# Minibinder design against a pomegranate citrate-binding protein-like target

The target is a citrate-binding protein-like chain from Punica granatum, possibly one domain of a larger protein. Its site consists of several strands, their neighbouring loops and the N-terminal segment.

Target sequence: MDYIQGLDYLSGVWQLEGHAFVPNGTSRAIIVQIHGGEQHATTLILRINEGDVHYYLRDLVVVDVYDRWFRVNIIHEMDEETEMVFFDGVQKLVTEDCGPGDLFFKCGVYAAPPNVSYYLESRWRDIKIYKK

Starting binder, 68 residues: QWEEVDVDFEVEPLVSEDDDEDEEEAILEAFRNSPNRTATHTTSSGAIVTLIQIGDPIRNILELPYDR

Here is the predicted structure of the unmutated complex.
Amino acid sequence: MDYIQGLDYLSGVWQLEGHAFVPNGTSRAIIVQIHGGEQHATTLILRINEGDVHYYLRDLVVVDVYDRWFRVNIIHEMDEETEMVFFDGVQKLVTEDCGPGDLFFKCGVYAAPPNVSYYLESRWRDIKIYKK
Amino acid sequence: QWEEVDVDFEVEPLVSEDDDEDEEEAILEAFRNSPNRTATHTTSSGAIVTLIQIGDPIRNILELPYDR
Repeated sequence: MDYIQGLDYLSGVWQLEGHAFVPNGTSRAIIVQIHGGEQHATTLILRINEGDVHYYLRDLVVVDVYDRWFRVNIIHEMDEETEMVFFDGVQKLVTEDCGPGDLFFKCGVYAAPPNVSYYLESRWRDIKIYKK
Repeated sequence: QWEEVDVDFEVEPLVSEDDDEDEEEAILEAFRNSPNRTATHTTSSGAIVTLIQIGDPIRNILELPYDR
């Protein structure tokens, strides 16, 4: 199961915590997102580009994450329409969400065209979901 | 006060945007039933998805077709 069915959230305050490792050589790949069920709209995308993490296409979030374990925490406060992203306990992004919906966290590795890597890998452990 | 959600969150297998969710479920089902903690699936778009767990971390691997 690529996501835990029945964990779509509609309201409230939710958090994903996970530990990830991305080997050098994976670029232009999505590693974590908040995704909608219908119409597949997203409200958060974090991408790896040349070892750096971006919010969607161009907003730099953190640099130099290749070849090391890092902890990511994503907090979504739906009433405040706010998403916060932490790397290794440090807040690196605060942004407005992209609107309401039935949403869920996804993590892994996904191709984000145009592709520059044809072998993509992420490693994940200790993934937890919290709510308030 | 944070409350942990008491469910197993599975690492999502990598699937290209062109592949459907049924293919994602197929690799997860194969992985869950694997005695070797290893499963591989070729998607309809020709991508090869592999999940491997040796030890704690799950490795999520996507191999895209060249010439696309």

The binder's extended N-terminal loop runs along target C107 and I127 to K132, while its third strand pairs with target Y118 to W124. Nothing here is measured: all structures and effects on binding come from a model. Each round changes the running best, initially the starting design, and is compared with it.

## Round 1: E12→V + E21→D + I61→P

Binder E12 forms a salt bridge with target K106 and a backbone hydrogen bond with C107, close to the acidic D2. Binder E21 grazes target Y3 and H40, and binder I61 rests on target Y119 and E121.

The combination is predicted to weaken binding and is dropped. The model cannot place it reliably. Proline may distort the pairing strand, but no change is tested alone.

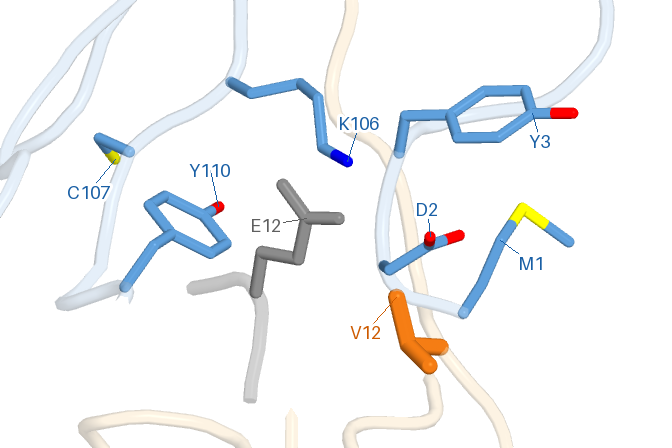
E12→V overlaid on the earlier pose near target D2, K106 and C107, with the old side chain gray, the new one orange and target residues blue. Here and below, any dashes link polar atoms that lie close in one sampled model; the discussion ignores those that don't recur across predictions.

## Round 2: E4→Q + V7→T + D67→P

Binder E4 lies against target K128 and Y130, forming a salt bridge with the lysine. Binder V7 touches target L7, and binder D67 has no lasting contact.

Together these are predicted to strengthen binding, and the variant becomes the running best. Binder Q4 and T7 keep the same neighbours, minus the salt bridge, while P67 reaches target Y118 and P57 reaches target R125. Proline against an aromatic ring could help, as could shedding negative charge, but the credit is shared.

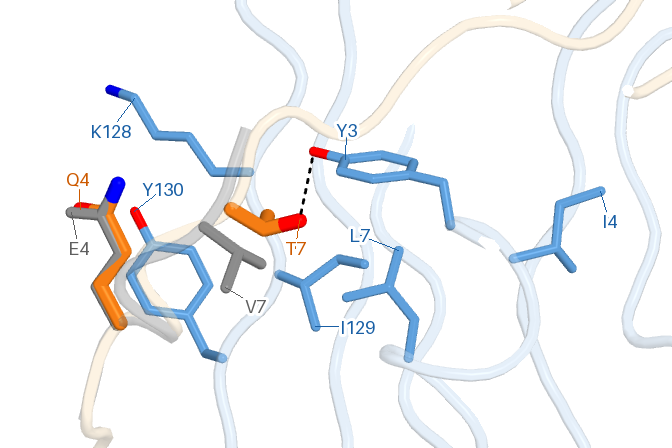
E4→Q and V7→T with target L7, K128 and Y130.

## Round 3: T7→I + D8→M

Binder T7 sits against target L7, whereas binder D8 has no stable partner.

Binding is predicted to weaken sharply, so both are discarded. No trustworthy pose emerges. Two larger hydrophobic side chains may disturb the loop, though there are no contacts to confirm this.

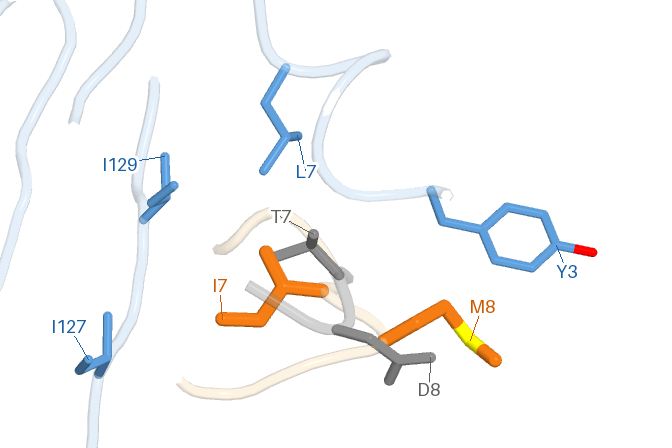
T7→I and D8→M with target Y3, L7, I127 and I129.

## Round 4: V5→L

Binder V5 shares a backbone hydrogen bond with target I129 and nestles against I129 and K131.

This one change is predicted to weaken binding greatly and is set aside. The binder's placement becomes uncertain. Valine branches next to the backbone and favours extended chains, so it probably suits this strand-like pairing better than the longer leucine.

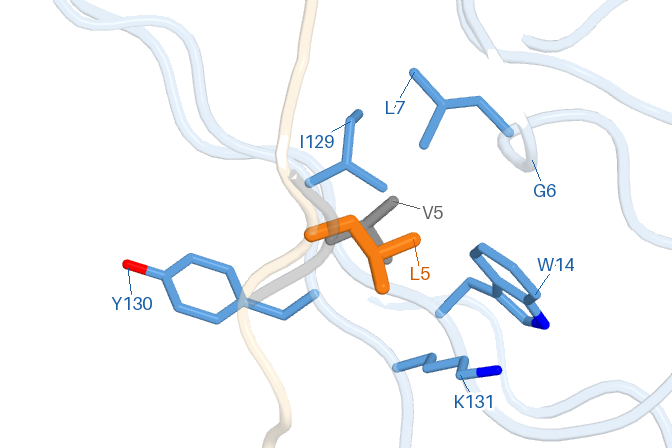
V5→L among target L7, W14, I129 and K131.

## Round 5: R59→D

Binder R59, in the third strand, forms a salt bridge with target E121 and lies along target R123 despite their like charges.

The charge reversal is predicted to weaken binding severely, and arginine stays. The model finds no dependable pose. Aspartate would likely repel target E121, and it is short and a poor strand former.

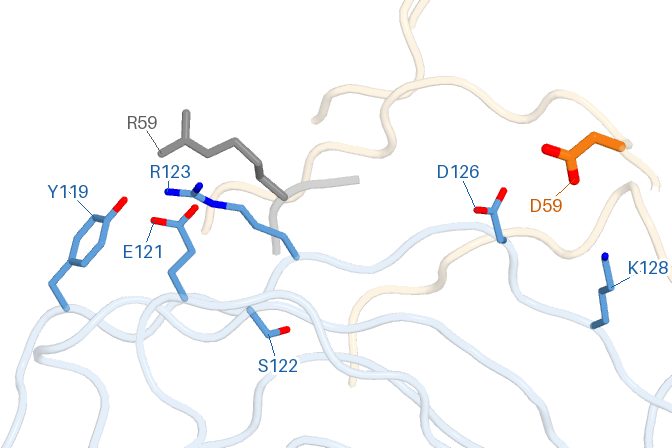
R59→D overlaid on the earlier pose near target E121 and R123.

## Round 6: E12→N

In the running best, binder E12 touches target I4 and bonds to the backbone of C107. Its original salt bridge is no longer seen.

Asparagine is predicted to strengthen binding and joins the running best. It keeps the backbone bond and settles against target K106. Elsewhere, binder N60 gains a hydrogen bond to the target V109 backbone and L64 contacts target L120, while P57 leaves target R125. A short, neutral amide plausibly fits better beside these paired backbones.

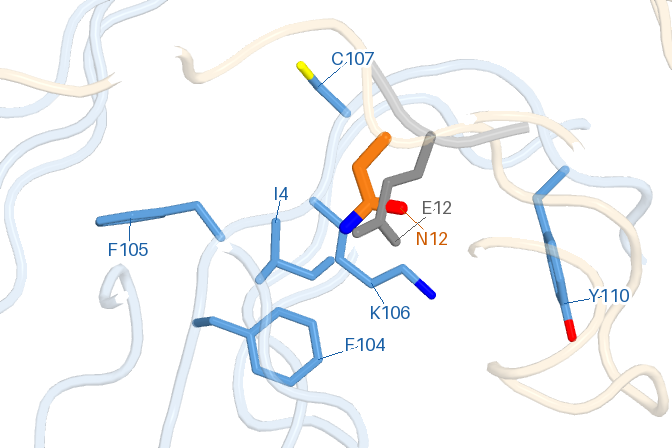
E12→N with target I4, K106 and C107.

## Round 7: W2→I

Binder W2 spreads across target V13, W14, Q15, I75, Y130, K131 and K132.

A large weakening of binding is predicted, so tryptophan remains. Isoleucine reaches only target K132, and the pose shifts. Binder E3 gains a salt bridge with target K131, but V5 loses target Y130. The broad indole ring appears to anchor this end in a way a small aliphatic group cannot.

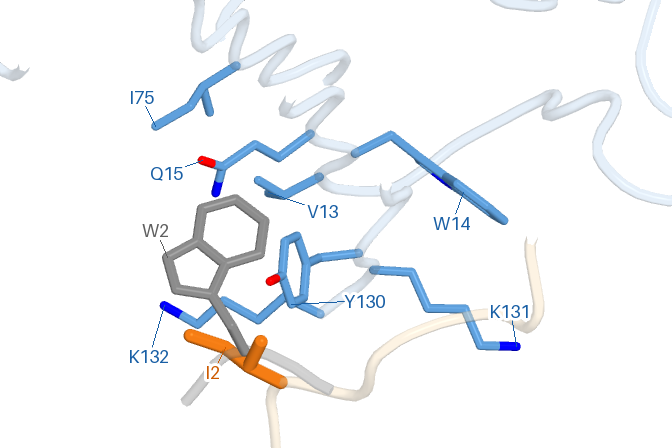
W2→I with target V13, W14, Q15, I75 and Y130 to K132.

## Round 8: S16→M + R59→K

Binder S16 only brushes target Y110, and binder R59 bridges to target E121 beside R123.

The pair is predicted to weaken binding markedly and is not kept. Binder M16 adds no real contact. K59 stays near the like-charged target R123 but loses the salt bridge, and binder N60 loses its hold on target V109. Arginine's reach and forked tip may matter beyond charge, although the methionine could also contribute.

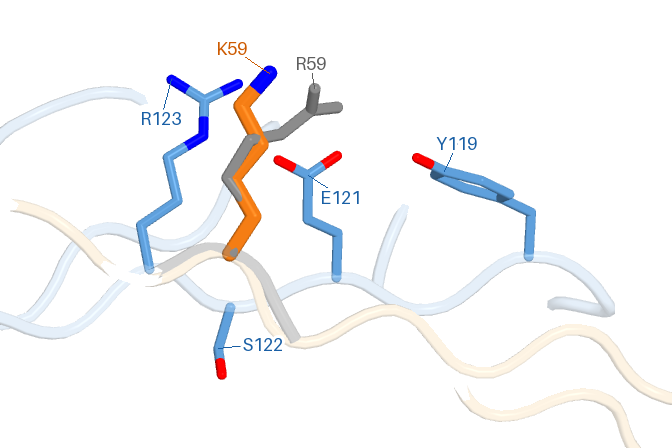
R59→K with target Y119, E121, S122 and R123.

## Round 9: N12→D

Binder N12 leans on target K106 and pairs with the backbone of C107.

Though similar in shape, aspartate is predicted to weaken binding strongly, and N12 is retained. D12 keeps the backbone pairing and adds a backbone bond to target Y110, but loses K106. Binder N60's bond to target V109 also goes. With both acids faring worse than asparagine, the position seems to prefer a neutral hydrogen-bond donor, even beside a lysine.

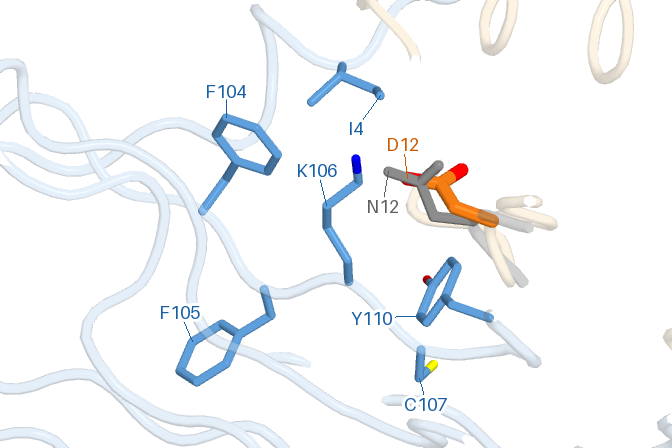
N12→D with target K106, C107 and Y110.

## Round 10: E21→D + L64→P

Binder E21, in the first helix, now has no persistent contact. Binder L64 fits among target A111, N115, Y118 and L120 and bonds to the Y118 backbone.

These changes are predicted to weaken binding substantially and are dropped. The modelled pose is unreliable. Proline is the likelier cause, since it lacks both a backbone NH and leucine's reach, but it is not isolated.

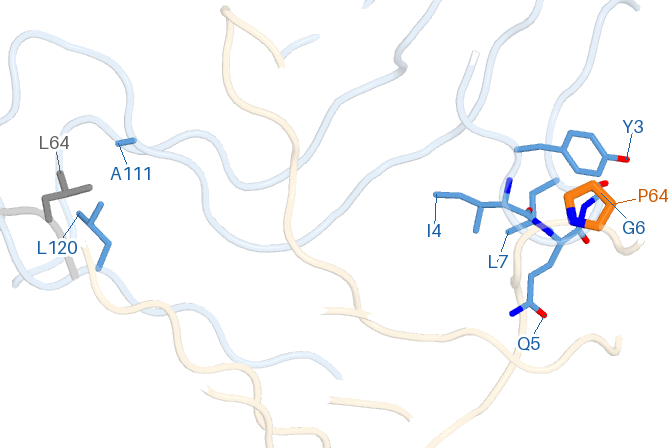
L64→P overlaid on the earlier pose, with target A111, L120 and Y3 to L7.

## Round 11: I58→L

Binder I58 meets the target through a backbone hydrogen bond with W124.

Leucine is predicted to weaken binding, leaving the running best as it is. The bond survives and binder V11 even gains target C107, so the contacts do not explain the result. Isoleucine's greater preference for strands is one possibility.

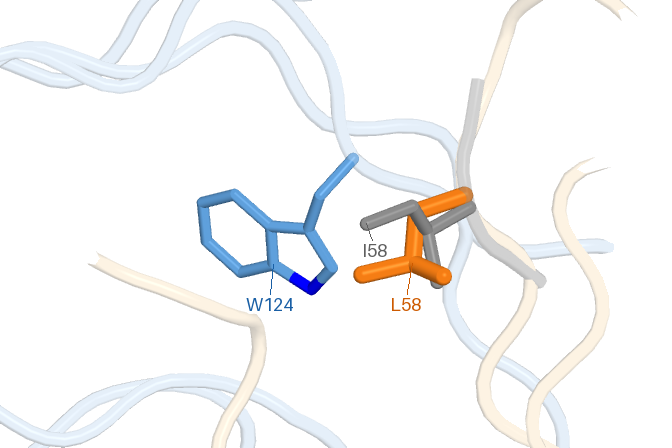
I58→L beside target W124.

## Round 12: N12→Q + I58→L

Binder N12 contacts target K106 and C107, while binder I58 pairs with target W124.

Again binding is predicted to weaken, and neither change is carried forward. Both positions keep their contacts, and binder V11 gains target C107 and I127. Because I58→L is unfavourable alone, this says little about glutamine except that it does not rescue the variant.

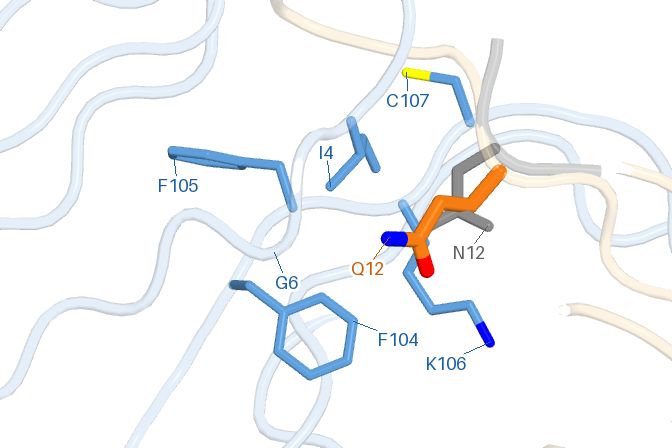
N12→Q with target I4, K106 and C107.

## Round 13: V11→T + R32→M

Binder V11 rests on target W124, and binder R32, in the first helix, skims target Q5.

The variant is predicted to weaken binding considerably and is discarded. Binder T11 touches target C107 and W124, and M32 has no steady partner. The pose moves, breaking binder contacts with target K106, V109 and R125. A hydroxyl may be unwelcome on this nonpolar patch, though the helix change could share the blame.

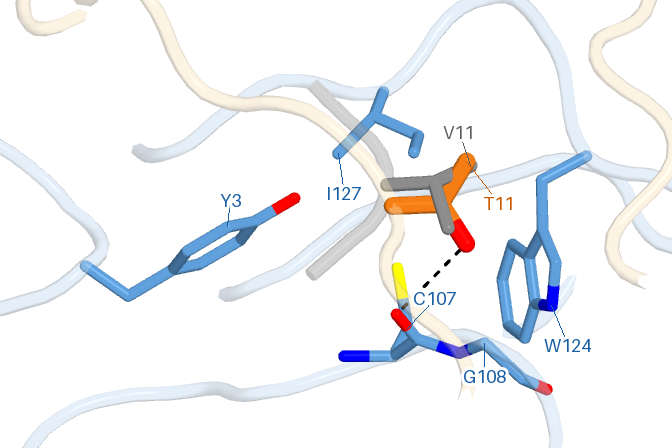
V11→T with target C107, W124 and I127.

## Round 14: R59→N + I61→M

Binder R59 bridges to target E121, and binder I61 covers target Y119 and E121.

Replacing both is predicted to weaken binding heavily, so both originals stay. The model cannot settle on a pose. Asparagine cannot form the salt bridge and methionine lacks isoleucine's branching, either of which might loosen the strand.

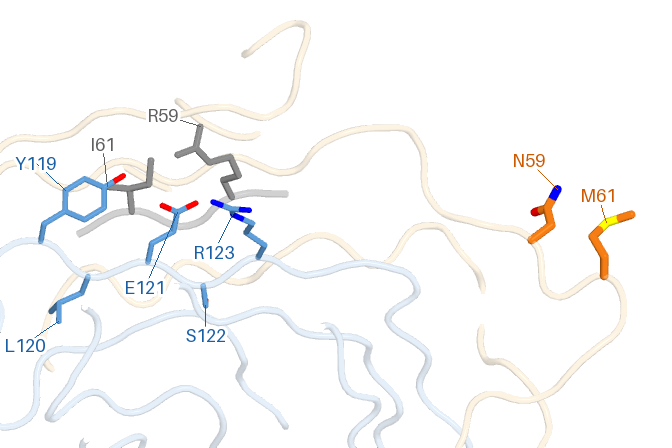
R59→N and I61→M overlaid on the earlier pose along target Y119 to R123.

## Round 15: E10→L + V15→S

Binder E10 makes only glancing contact with target I127, as binder V15 does with target V109 and Y110.

This pair is predicted to strengthen binding and forms the new running best. The backbones of binder L10 and V11 now bond to target Q5. Binder S15 meets target Y110, S16 meets target H35 and E3 lies against target K131, while L62 loses target A111. The gains suggest a better-seated loop, but neither change can be credited alone.

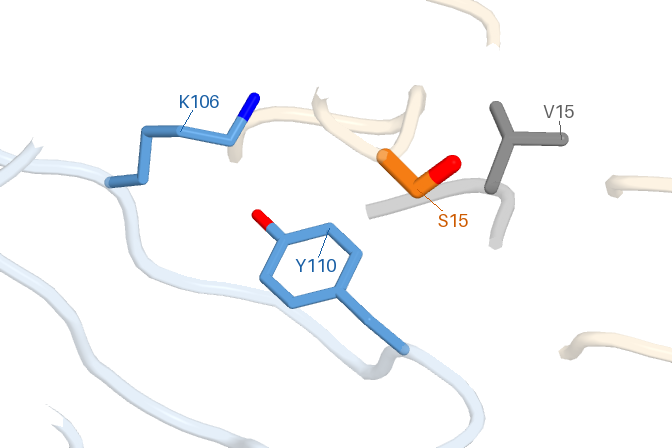
V15→S with target K106 and Y110.

## Round 16: V5→L + F9→L + I58→Y

Binder V5 touches target L7, I129 and K131, and binder F9 covers target I127 and I129. Binder I58 pairs with target W124.

The trio is predicted to weaken binding greatly and is not adopted. Binder L5 and Y58 keep their backbone bonds, but L5 trades side-chain contact with target I129 for W14, and L9 merely grazes target I4. The bonds to target Q5 vanish, as does binder V11's contact with target W124. Uncovering the two isoleucines probably hurts, although V5→L is already costly alone.

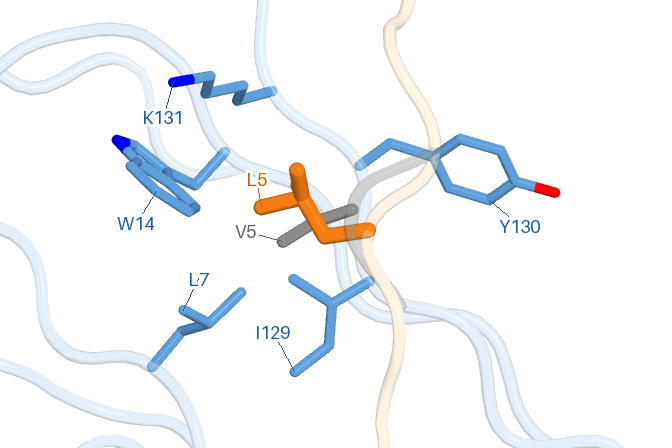
V5→L with target L7, W14, I129 and K131.

## Round 17: W2→F + E25→D

Binder W2 still spans the patch around target W14 and Y130, while binder E25 has no consistent contact.

The model predicts that binding weakens sharply, and the running best stands. Binder F2 keeps most of the patch but misses target W14, D25 gains no partner, and the loop's bonds to target Q5 disappear. The smaller ring may anchor less well, and aspartate may also unsettle the helix.

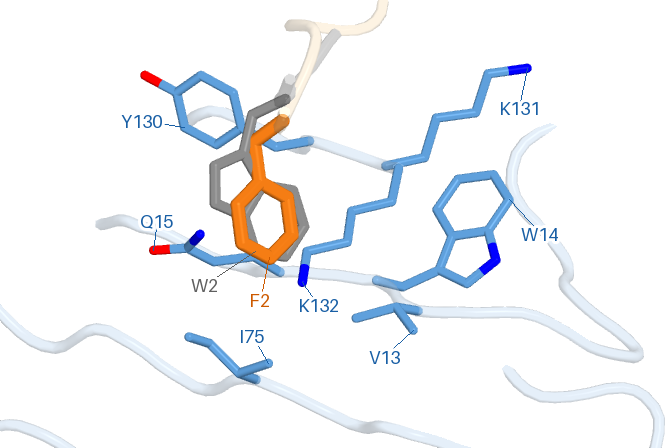
W2→F with target V13, W14, Q15, I75 and Y130 to K132.

## The resulting design

The overall best comes from round 15 and carries E4→Q + V7→T + E10→L + E12→N + V15→S + D67→P. It is predicted to bind far more strongly than the start, with a confidently modelled interface.

Final sequence: QWEQVDTDFLVNPLSSEDDDEDEEEAILEAFRNSPNRTATHTTSSGAIVTLIQIGDPIRNILELPYPR

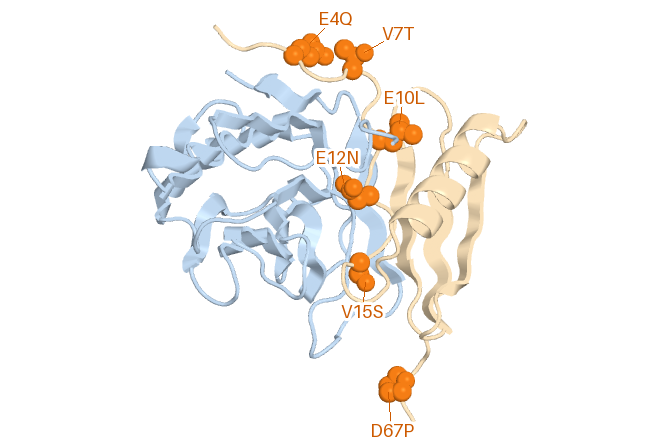
The whole final complex, with the target pale blue, the binder pale orange and side chains that differ from the start as orange spheres.

## What this target wants

The predictions favour two extended binder segments held by backbone hydrogen bonds. In the first, single changes support tryptophan at position 2 over the target's W14 and Y130 patch, compact valine at 5 beside target I129, and neutral asparagine at 12 beside target K106 and C107. Combined changes suggest keeping phenylalanine at 9 and valine at 11 against target I127, I129 and W124.

In the second segment, the predictions favour isoleucine at 58 and arginine at 59, facing target E121. Less directly, they favour hydrophobic I61 against target Y119 and L64 against target Y118 and L120. Binder Q4 with T7 and P67, and L10 with S15, are supported only as groups.

The changes to avoid, on these predictions, are smaller side chains at 2, leucine at 5 or 58, acids at 12 or 59 and, probably, proline within the stretch from 58 to 64. Even swaps that preserve size or charge can be costly in the modelled complex.